Tuning a nanobody against a Robbsia andropogonis thioesterase

An isoleucine sits midway along a strand of the Robbsia andropogonis thioesterase, where both the framework and the CDR3 loop of a 125-residue nanobody meet it. Every structure and binding outcome here comes from computation, and none has been measured.

Target sequence: MDAYGHVNNSMYFVYMDQLRILWLESLGLQRPVGQGPAVVNAFMNYRRQLIYPADIICTLYAKPPGRSSMNTRFDVRRQDQPDVVVSDGGATVVWTDYALGQSVPLPDALRARLPAPLA

Starting nanobody: DVQLVESGGGLVQPGGSLRLSCAASGRSVSRYTIGWFRQAPGKEREFVVAISRKGRTYDAVSLEGRFTISRDNAKNTVYLQINSLRPEDTAVYYCASSIRDYDLYRTTIIVLLYWGQGTLVTVSS

Folding the sequences together gives this model.
Amino acid sequence: MDAYGHVNNSMYFVYMDQLRILWLESLGLQRPVGQGPAVVNAFMNYRRQLIYPADIICTLYAKPPGRSSMNTRFDVRRQDQPDVVVSDGGATVVWTDYALGQSVPLPDALRARLPAPLA
Amino acid sequence: DVQLVESGGGLVQPGGSLRLSCAASGRSVSRYTIGWFRQAPGKEREFVVAISRKGRTYDAVSLEGRFTISRDNAKNTVYLQINSLRPEDTAVYYCASSIRDYDLYRTTIIVLLYWGQGTLVTVSS
């Protein structure tokens, strides 16, 4: 955390990563041993400073997936000012065979929770 | 197995009112934060209002109090009352549900992860 009581920029990535993990765990997916999500790209835009400690609302949603990938979107708002986006970001997640380092199709159970694929 | 289904959208006149419904299954609306968002074509999703499990409301100040959330636990449904409708309120309205309240690094976090399909509100000019 920064010495002036502001939320450090890296903490927004921590929030985004933790929420994605919680979301995936909440789905109760049965996944083959050695297969799972890999983040291949992540970004964050810092629109406003957030004074620490802060009560926040985070949203996480996915865009329509590809065969092996999904693009997630994330934003952070203050609970006392929820119409103002403090930070927004996203991540590209590829379902991966970890031993082979190769992409595999998203599990059907996960795909069923995502919007229809892009045209 | 959480599902949220929005309904009540339609075509309305400016200055009119509309009530949207978010019917939940797979969870009780009394145990989670439920919120409303909207998305106009070509725009980002915009926060409208939310209500916590304890009944605290979170309101978008820019919407000037025209949007009121309420909860009916017996029907397992959350409502959005929209008053004094304007053409700029035209959007798809989504409800969203939290997974749980969460403390992370001395920060209290409401996490909205479950989304409905949306209901279209069109305000004629």
């Amino acid at each position: 955390m920064d010495a002036y009581g502001h939320v450090n920029n890296s903490m927004y990535f921590v929030y985004m990563d933790q929420l994605r993990i919680l979301w995936l765990e909440s789905l109760g997916l049965q996944r083959p041993v050695g297969q799972g999500p890999a983040v291949v790209n992540a970004f964050m835009n810092y629109r406003r400073q957030l004074i620490y400690p802060a009560d926040i609302i985070c949203t996480l949603y996915a865009k329509p997936p590809g065969r092996s990938s999904m693009n997630t979107r994330f934003d952070v708002r203050r609970q006392d000012q929820p119409d103002v986006v403090v930070s927004d970001g996203g991540a590209t997640v590829v379902w991966t065979d970890y031993a082979l380092g190769q992409s595999v199709p998203l599990p059907d159970a996960l795909r069923a929770r995502l919007p229809a694929p892009l045209a | 197995d959480v599902q949220l289904v929005e309904s009540g959208g339609g075509l309305v006149q400016p200055g009119g009112s509309l009530r949207l419904s978010c019917a939940a299954s797979g969870r009780s609306v009394s145990r989670y934060t439920i919120g409303w968002f909207r998305q106009a074509p070509g725009k980002e999703r915009e926060f409208v209002v939310a209500i916590s499990r304890k009944g605290r409301t979170y309101d978008a100040v820019s919407l000037e109090g025209r949007f009121t959330i309420s909860r009916d636990n017996a029907k397992n449904t959350v409502y959005l009352q929209i008053n004094s409708l304007r053409p700029e309120d035209t959007a798809v309205y989504y409800c969203a549900s939290s997974i749980r309240d969460y403390d992370l690094y001395r920060t209290t976090i409401i996490v909205l992860l479950y989304w409905g399909q949306g209901t279209l509100v069109t305000v004629s000019s």

Residues are numbered sequentially along each chain, not by an antibody scheme. That isoleucine is the target's Ile57. In the starting model, binder residues 108 to 112 run alongside its strand, forming backbone hydrogen bonds with target Ile56, Cys58 and Leu60, while other CDR3 side chains reach the neighbouring helices. Each mutant is made from the best design so far and compared with it, and only predicted improvements are kept.

How would you characterise the effect of D59A on binding?

Prediction: unchanged. This CDR2 position only grazes target Pro82, as aspartate or as alanine, so the charge seems to contribute little.

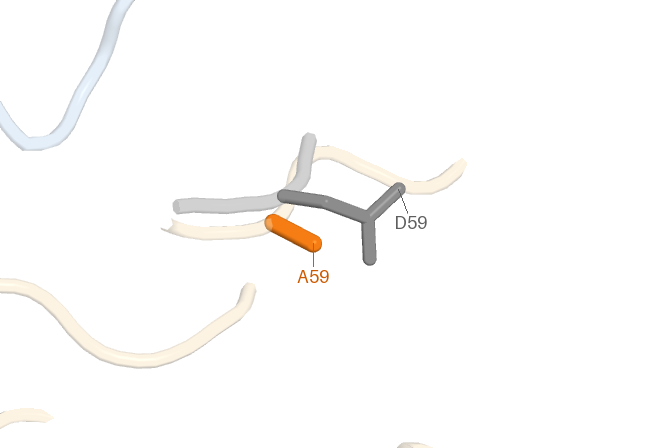
Close-up of D59A, with the old side chain gray and the new one orange; target residues, blue in other close-ups, are too distant to be drawn. The close-ups each come from a single predicted structure, whose polar contacts are dashed; the text follows the consensus of the predictions, so the two can differ.

Gain, loss or no change from I109V?

Prediction: no change. In CDR3, Ile109 rests against target Tyr15, Ile56 and Cys58. Valine, one carbon shorter, gives up Tyr15 but keeps the strand contacts, which appears to be enough.

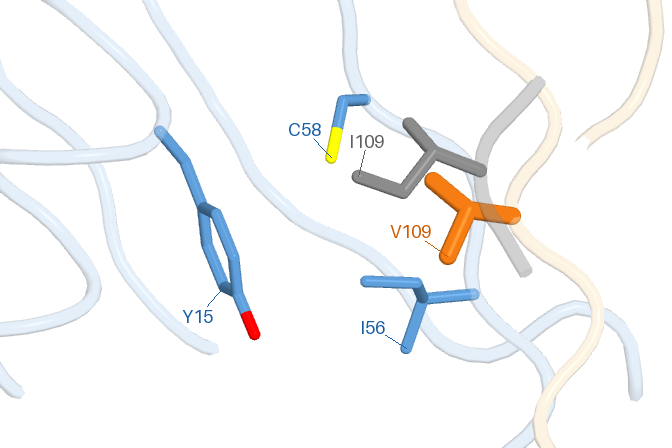
I109V with target Tyr15, Ile56 and Cys58.

What happens to binding if we go with L104E/L112S/Y114F?

Prediction: it gets weaker. In CDR3, Glu104 loses leucine's contact with target Tyr15, and Phe114 trades a hydrogen bond to target Ser26 for contact with Tyr61. Ser112 no longer covers target Ile57 and Thr59, and its backbone bonds to Tyr61 instead of Cys58 and Leu60. The whole pose shifts. Disturbed strand pairing is a plausible cause, though no single substitution can be blamed.

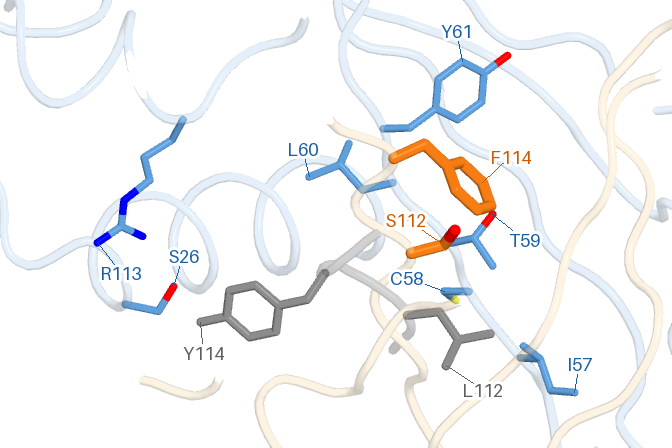
L112S and Y114F with target Ser26, Arg113 and the stretch from Ile57 to Tyr61.

Does the R106H mutant bind less well than the best design so far?

Prediction: no, about as well. Arg106 of CDR3 skims target Tyr52 and Pro53. Histidine does likewise and also brushes Ala54, contacts probably too light to matter.

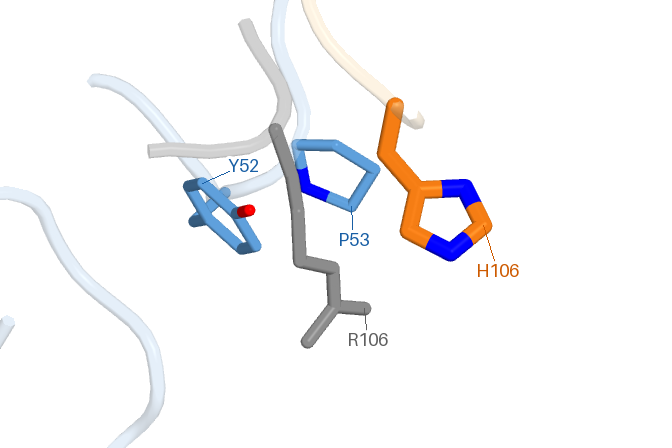
R106H near target Tyr52 and Pro53, with the old binder laid onto the new pose.

Would you expect D59Y to help the nanobody engage its target?

Prediction: no, engagement seems unaffected. Even a large ring at this CDR2 position makes only glancing contact with target Pro82. A hydrogen bond from binder Ser62 to target Asp83 disappears without evident cost.

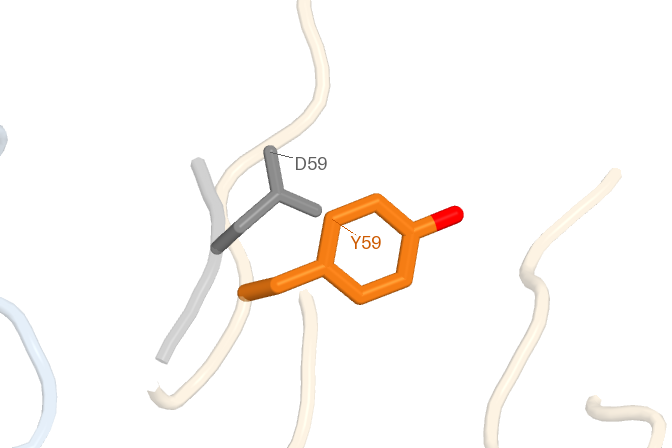
D59Y, with no target residue near enough to be drawn.

How does R106T/I109L/Y114F affect binding?

Prediction: binding is unchanged. Within CDR3, Thr106 stays at the fringe of target Tyr52 and Pro53, while Leu109 keeps target Ile56 but loses Tyr15 and Cys58. Phe114, lacking tyrosine's hydroxyl, drops the hydrogen bond to target Ser26 and leans on target Arg113. These effects may be small, or may cancel.

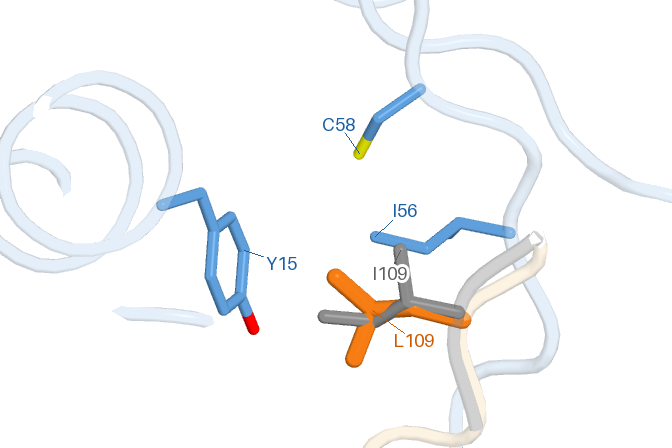
I109L with target Tyr15, Ile56 and Cys58.

Is Y114Q a gain, a loss or no change?

Prediction: no change. Glutamine's amide, like tyrosine's hydroxyl, can donate or accept a hydrogen bond, and the link to target Ser26 survives. The aromatic ring appears dispensable.

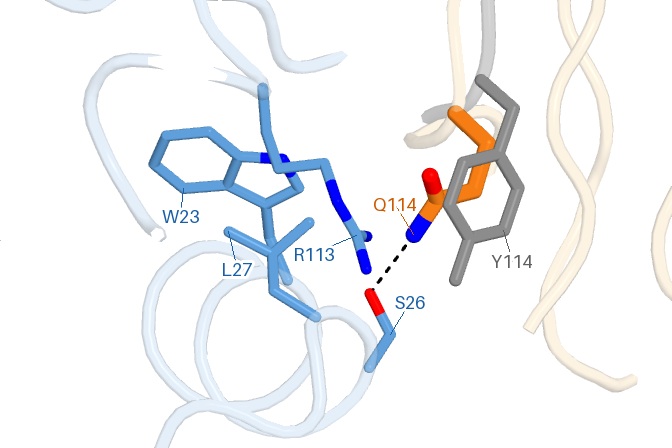
Y114Q with target Trp23, Ser26, Leu27 and Arg113.

What happens to binding with Y58F?

Prediction: it stays roughly the same. Tyr58 of CDR2 lies against target Gln79. Phenylalanine keeps that contact and also reaches Ile57, but neither the added contact nor the missing hydroxyl shows in the outcome.

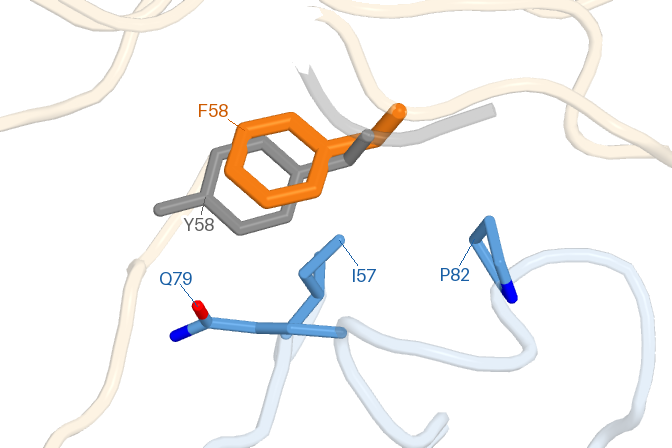
Y58F with target Ile57, Gln79 and Pro82.

Does R106Y bind less well than the best design so far?

Prediction: no, just as well. The new CDR3 tyrosine settles against target Tyr52, which arginine only skimmed. Closer contact with this target loop brings no clear benefit, and the starting nanobody remains the best design so far.

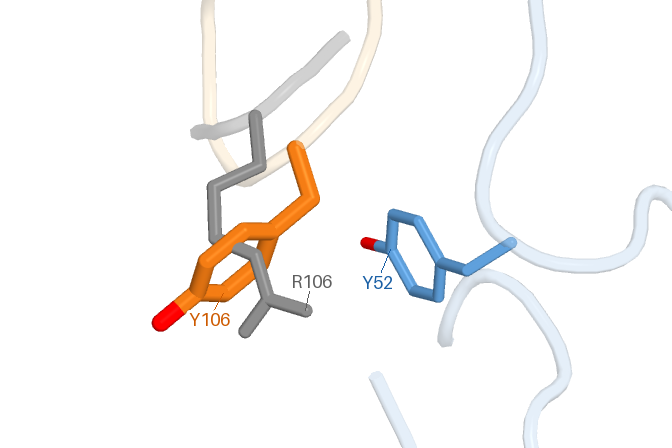
R106Y beside target Tyr52.

Would you expect L104R to help engagement?

Prediction: yes, it should help, and L104R is carried forward. Leu104 of CDR3 lies on target Tyr15, whereas arginine merely brushes Tyr52. Nearby, binder Thr107 moves from target Ile56 to Pro53, binder Thr108 gains a backbone hydrogen bond to target Asp55, and binder Ile109 loses target Tyr15 and Cys58. The loop may settle more favorably, but these mixed changes do not clearly explain the gain.

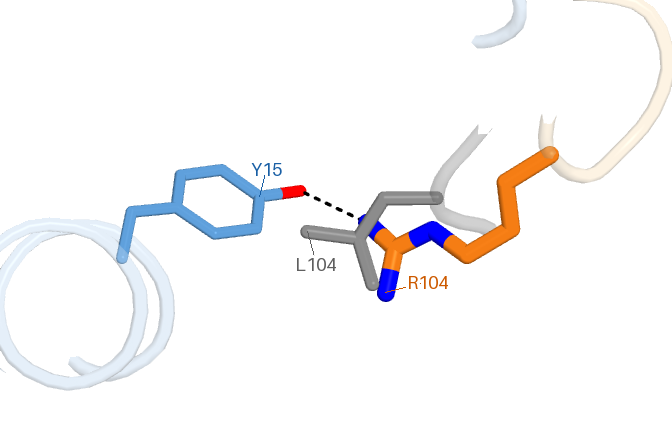
L104R and target Tyr15, with the old binder laid onto the new pose.

How would you characterise the outcome of S28T/S52D/L113V?

Prediction: unchanged binding. Positions 28 in CDR1 and 52 in CDR2 make no lasting contact before or after. In CDR3, Leu113 now touches target Leu19, Leu22, Trp23 and Leu60, and valine retains only Trp23. This suggests that leucine's full reach into the hydrophobic patch is unnecessary.

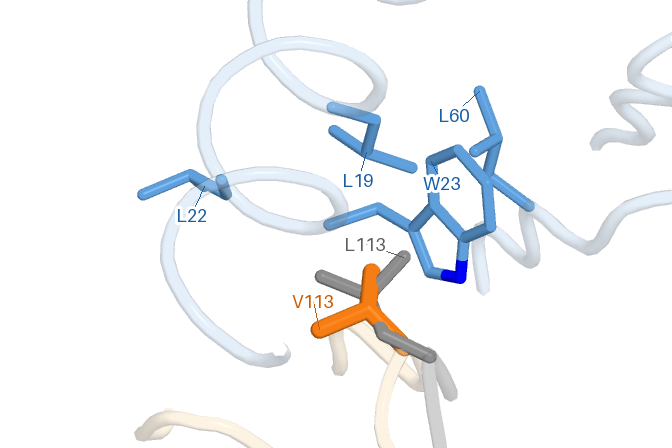
L113V with target Leu19, Leu22, Trp23 and Leu60.

Gain, loss or no change from Y114M?

Prediction: no change. Binder Tyr114 rests on target Ser26 and hydrogen-bonds to it, while methionine lies loosely near target Trp23, Ser26, Leu27 and Arg113. The hydrogen bond also seems optional, perhaps because water can replace it.

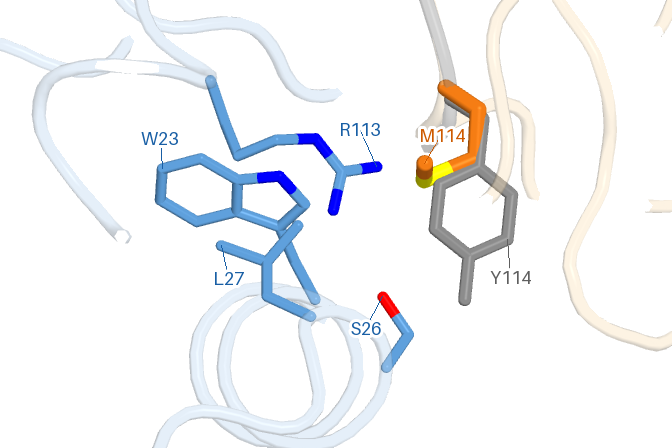
Y114M with target Trp23, Ser26, Leu27 and Arg113.

What happens to binding if we choose I110S?

Prediction: it weakens. In CDR3, Ile110 bonds through its backbone to target Ile56 and Cys58 and lays its side chain on Ile57 and Gln79. Serine preserves the backbone bonds but loses the packing, and binder Arg45 loses its hydrogen bond to target Arg77, among other shifts. The likely lesson is that strand pairing here needs hydrophobic cover that a small polar side chain cannot supply.

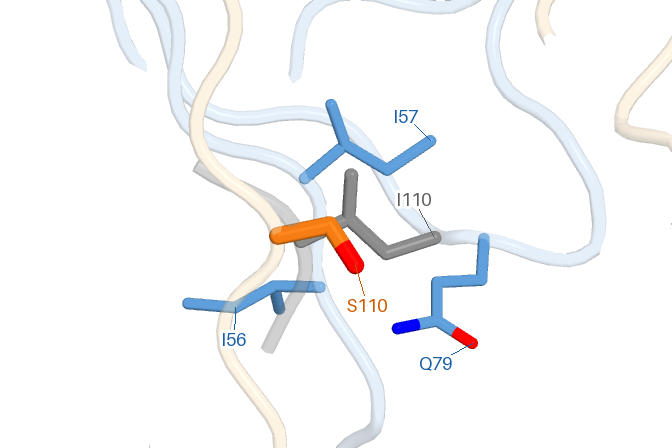
I110S with target Ile56, Ile57 and Gln79.

Does T108R bind less well than the best design so far?

Prediction: no, about equally well. Arginine at this CDR3 position lies against target Asp55 instead of hydrogen-bonding to it, and the backbone bonds to target Ile56 and Gln79 persist. No salt bridge appears despite the opposite charges, and the backbone may matter more here than the side chain.

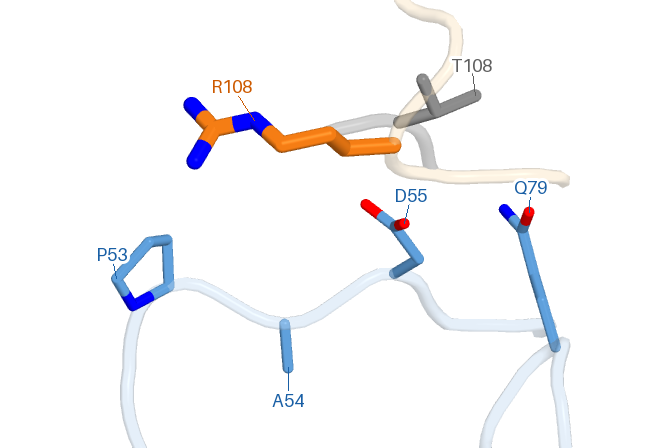
T108R with target Pro53, Ala54, Asp55 and Gln79.

Would you expect L112F to help the nanobody engage?

Prediction: yes, it should, and L112F joins L104R. Phenylalanine has the same target partners as leucine, with its side chain on Ile57 and Thr59 and its backbone bonded to Cys58 and Leu60. The broader ring probably covers this face of the strand more fully while leaving the CDR3 pairing intact.

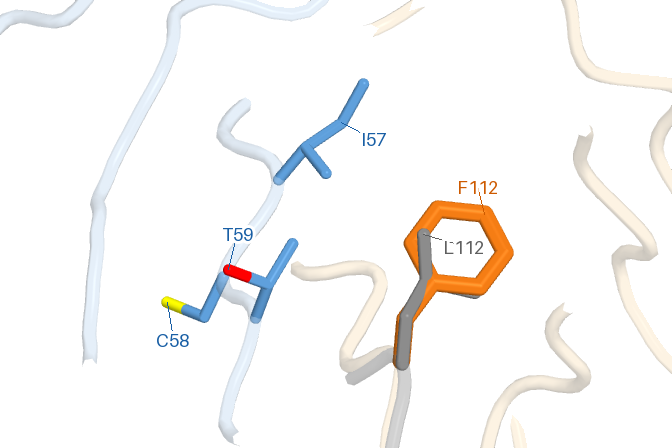
L112F with target Ile57, Cys58 and Thr59.

How would you describe binding after R56G/Y105N/I110A?

Prediction: impaired. Gly56 in CDR2 loses a faint contact with target Gln79, and Asn105 in CDR3 loses equally faint ones with target Tyr52 and Pro53. Ala110 no longer reaches target Ile57 or Gln79 and keeps its backbone bond only to Cys58. Binder Thr107 takes over from Thr108 in pairing with target Ile56. The result of I110S makes position 110 the likeliest cause, although this mutant does not isolate it.

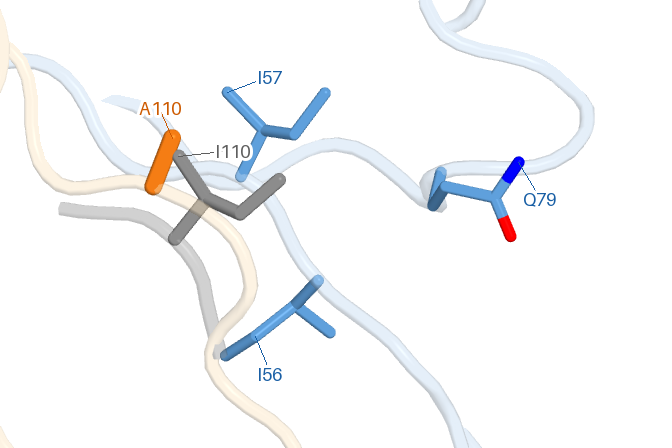
I110A with target Ile56, Ile57 and Gln79.

Gain, loss or no change from D103R/V111P/L113A?

Prediction: gain, and all three CDR3 substitutions are kept. Position 103 has no stable target contact as either residue. Pro111 sits on target Leu19 as valine did, and Ala113 keeps only target Trp23 of leucine's partners. Elsewhere, binder Tyr102 gains target Gln18 and Leu22, and binder Arg104 reaches target Val14, while binder Thr108 loses its backbone bond to target Asp55. Proline may stiffen the loop and alanine may make room near the helices, but their shares cannot be separated from that of the charge reversal.

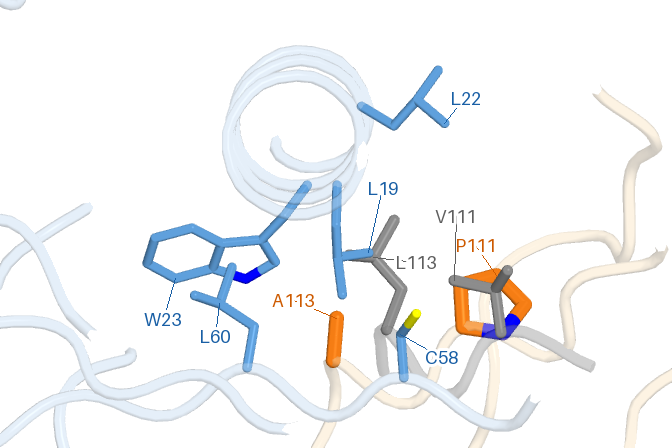
L113A and V111P with target Leu19, Leu22, Trp23, Cys58 and Leu60.

The best design overall is D103R/L104R/V111P/L112F/L113A. It is predicted to bind far better than the starting nanobody, and its interface is modelled with confidence.

Final nanobody: DVQLVESGGGLVQPGGSLRLSCAASGRSVSRYTIGWFRQAPGKEREFVVAISRKGRTYDAVSLEGRFTISRDNAKNTVYLQINSLRPEDTAVYYCASSIRDYRRYRTTIIPFAYWGQGTLVTVSS

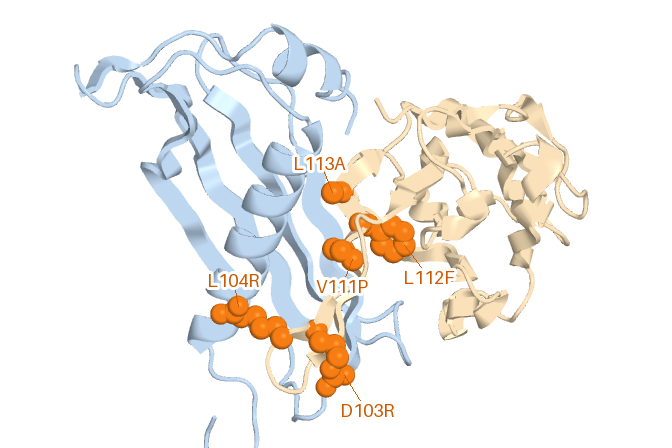
The whole final complex, with the target pale blue, the binder pale orange and the side chains that differ from the start as orange spheres.

For this target, the predictions favor a CDR3 whose backbone pairs with the strand from Ala54 to Leu60 and whose large hydrophobic side chains flank target Ile57. Isoleucine suits binder position 110, and phenylalanine improves on leucine at 112. The framework extends this surface, with Phe37, Phe47 and Trp115 against the same strand, Glu44 in a salt bridge with target Arg47, and Ser62 hydrogen-bonded to target Asp83. None of those framework residues is varied here.

Toward the helices, the models favor arginine at binder position 104 and, as a set, Arg103, Pro111 and Ala113. Binder positions 58, 59, 106, 108, 109 and 114 tolerate the single substitutions tried but gain nothing clear from them. The predictions argue against small or polar side chains at 110 and, less certainly, at 112, where they leave the target's Ile57 less well covered and can unsettle the strand pairing.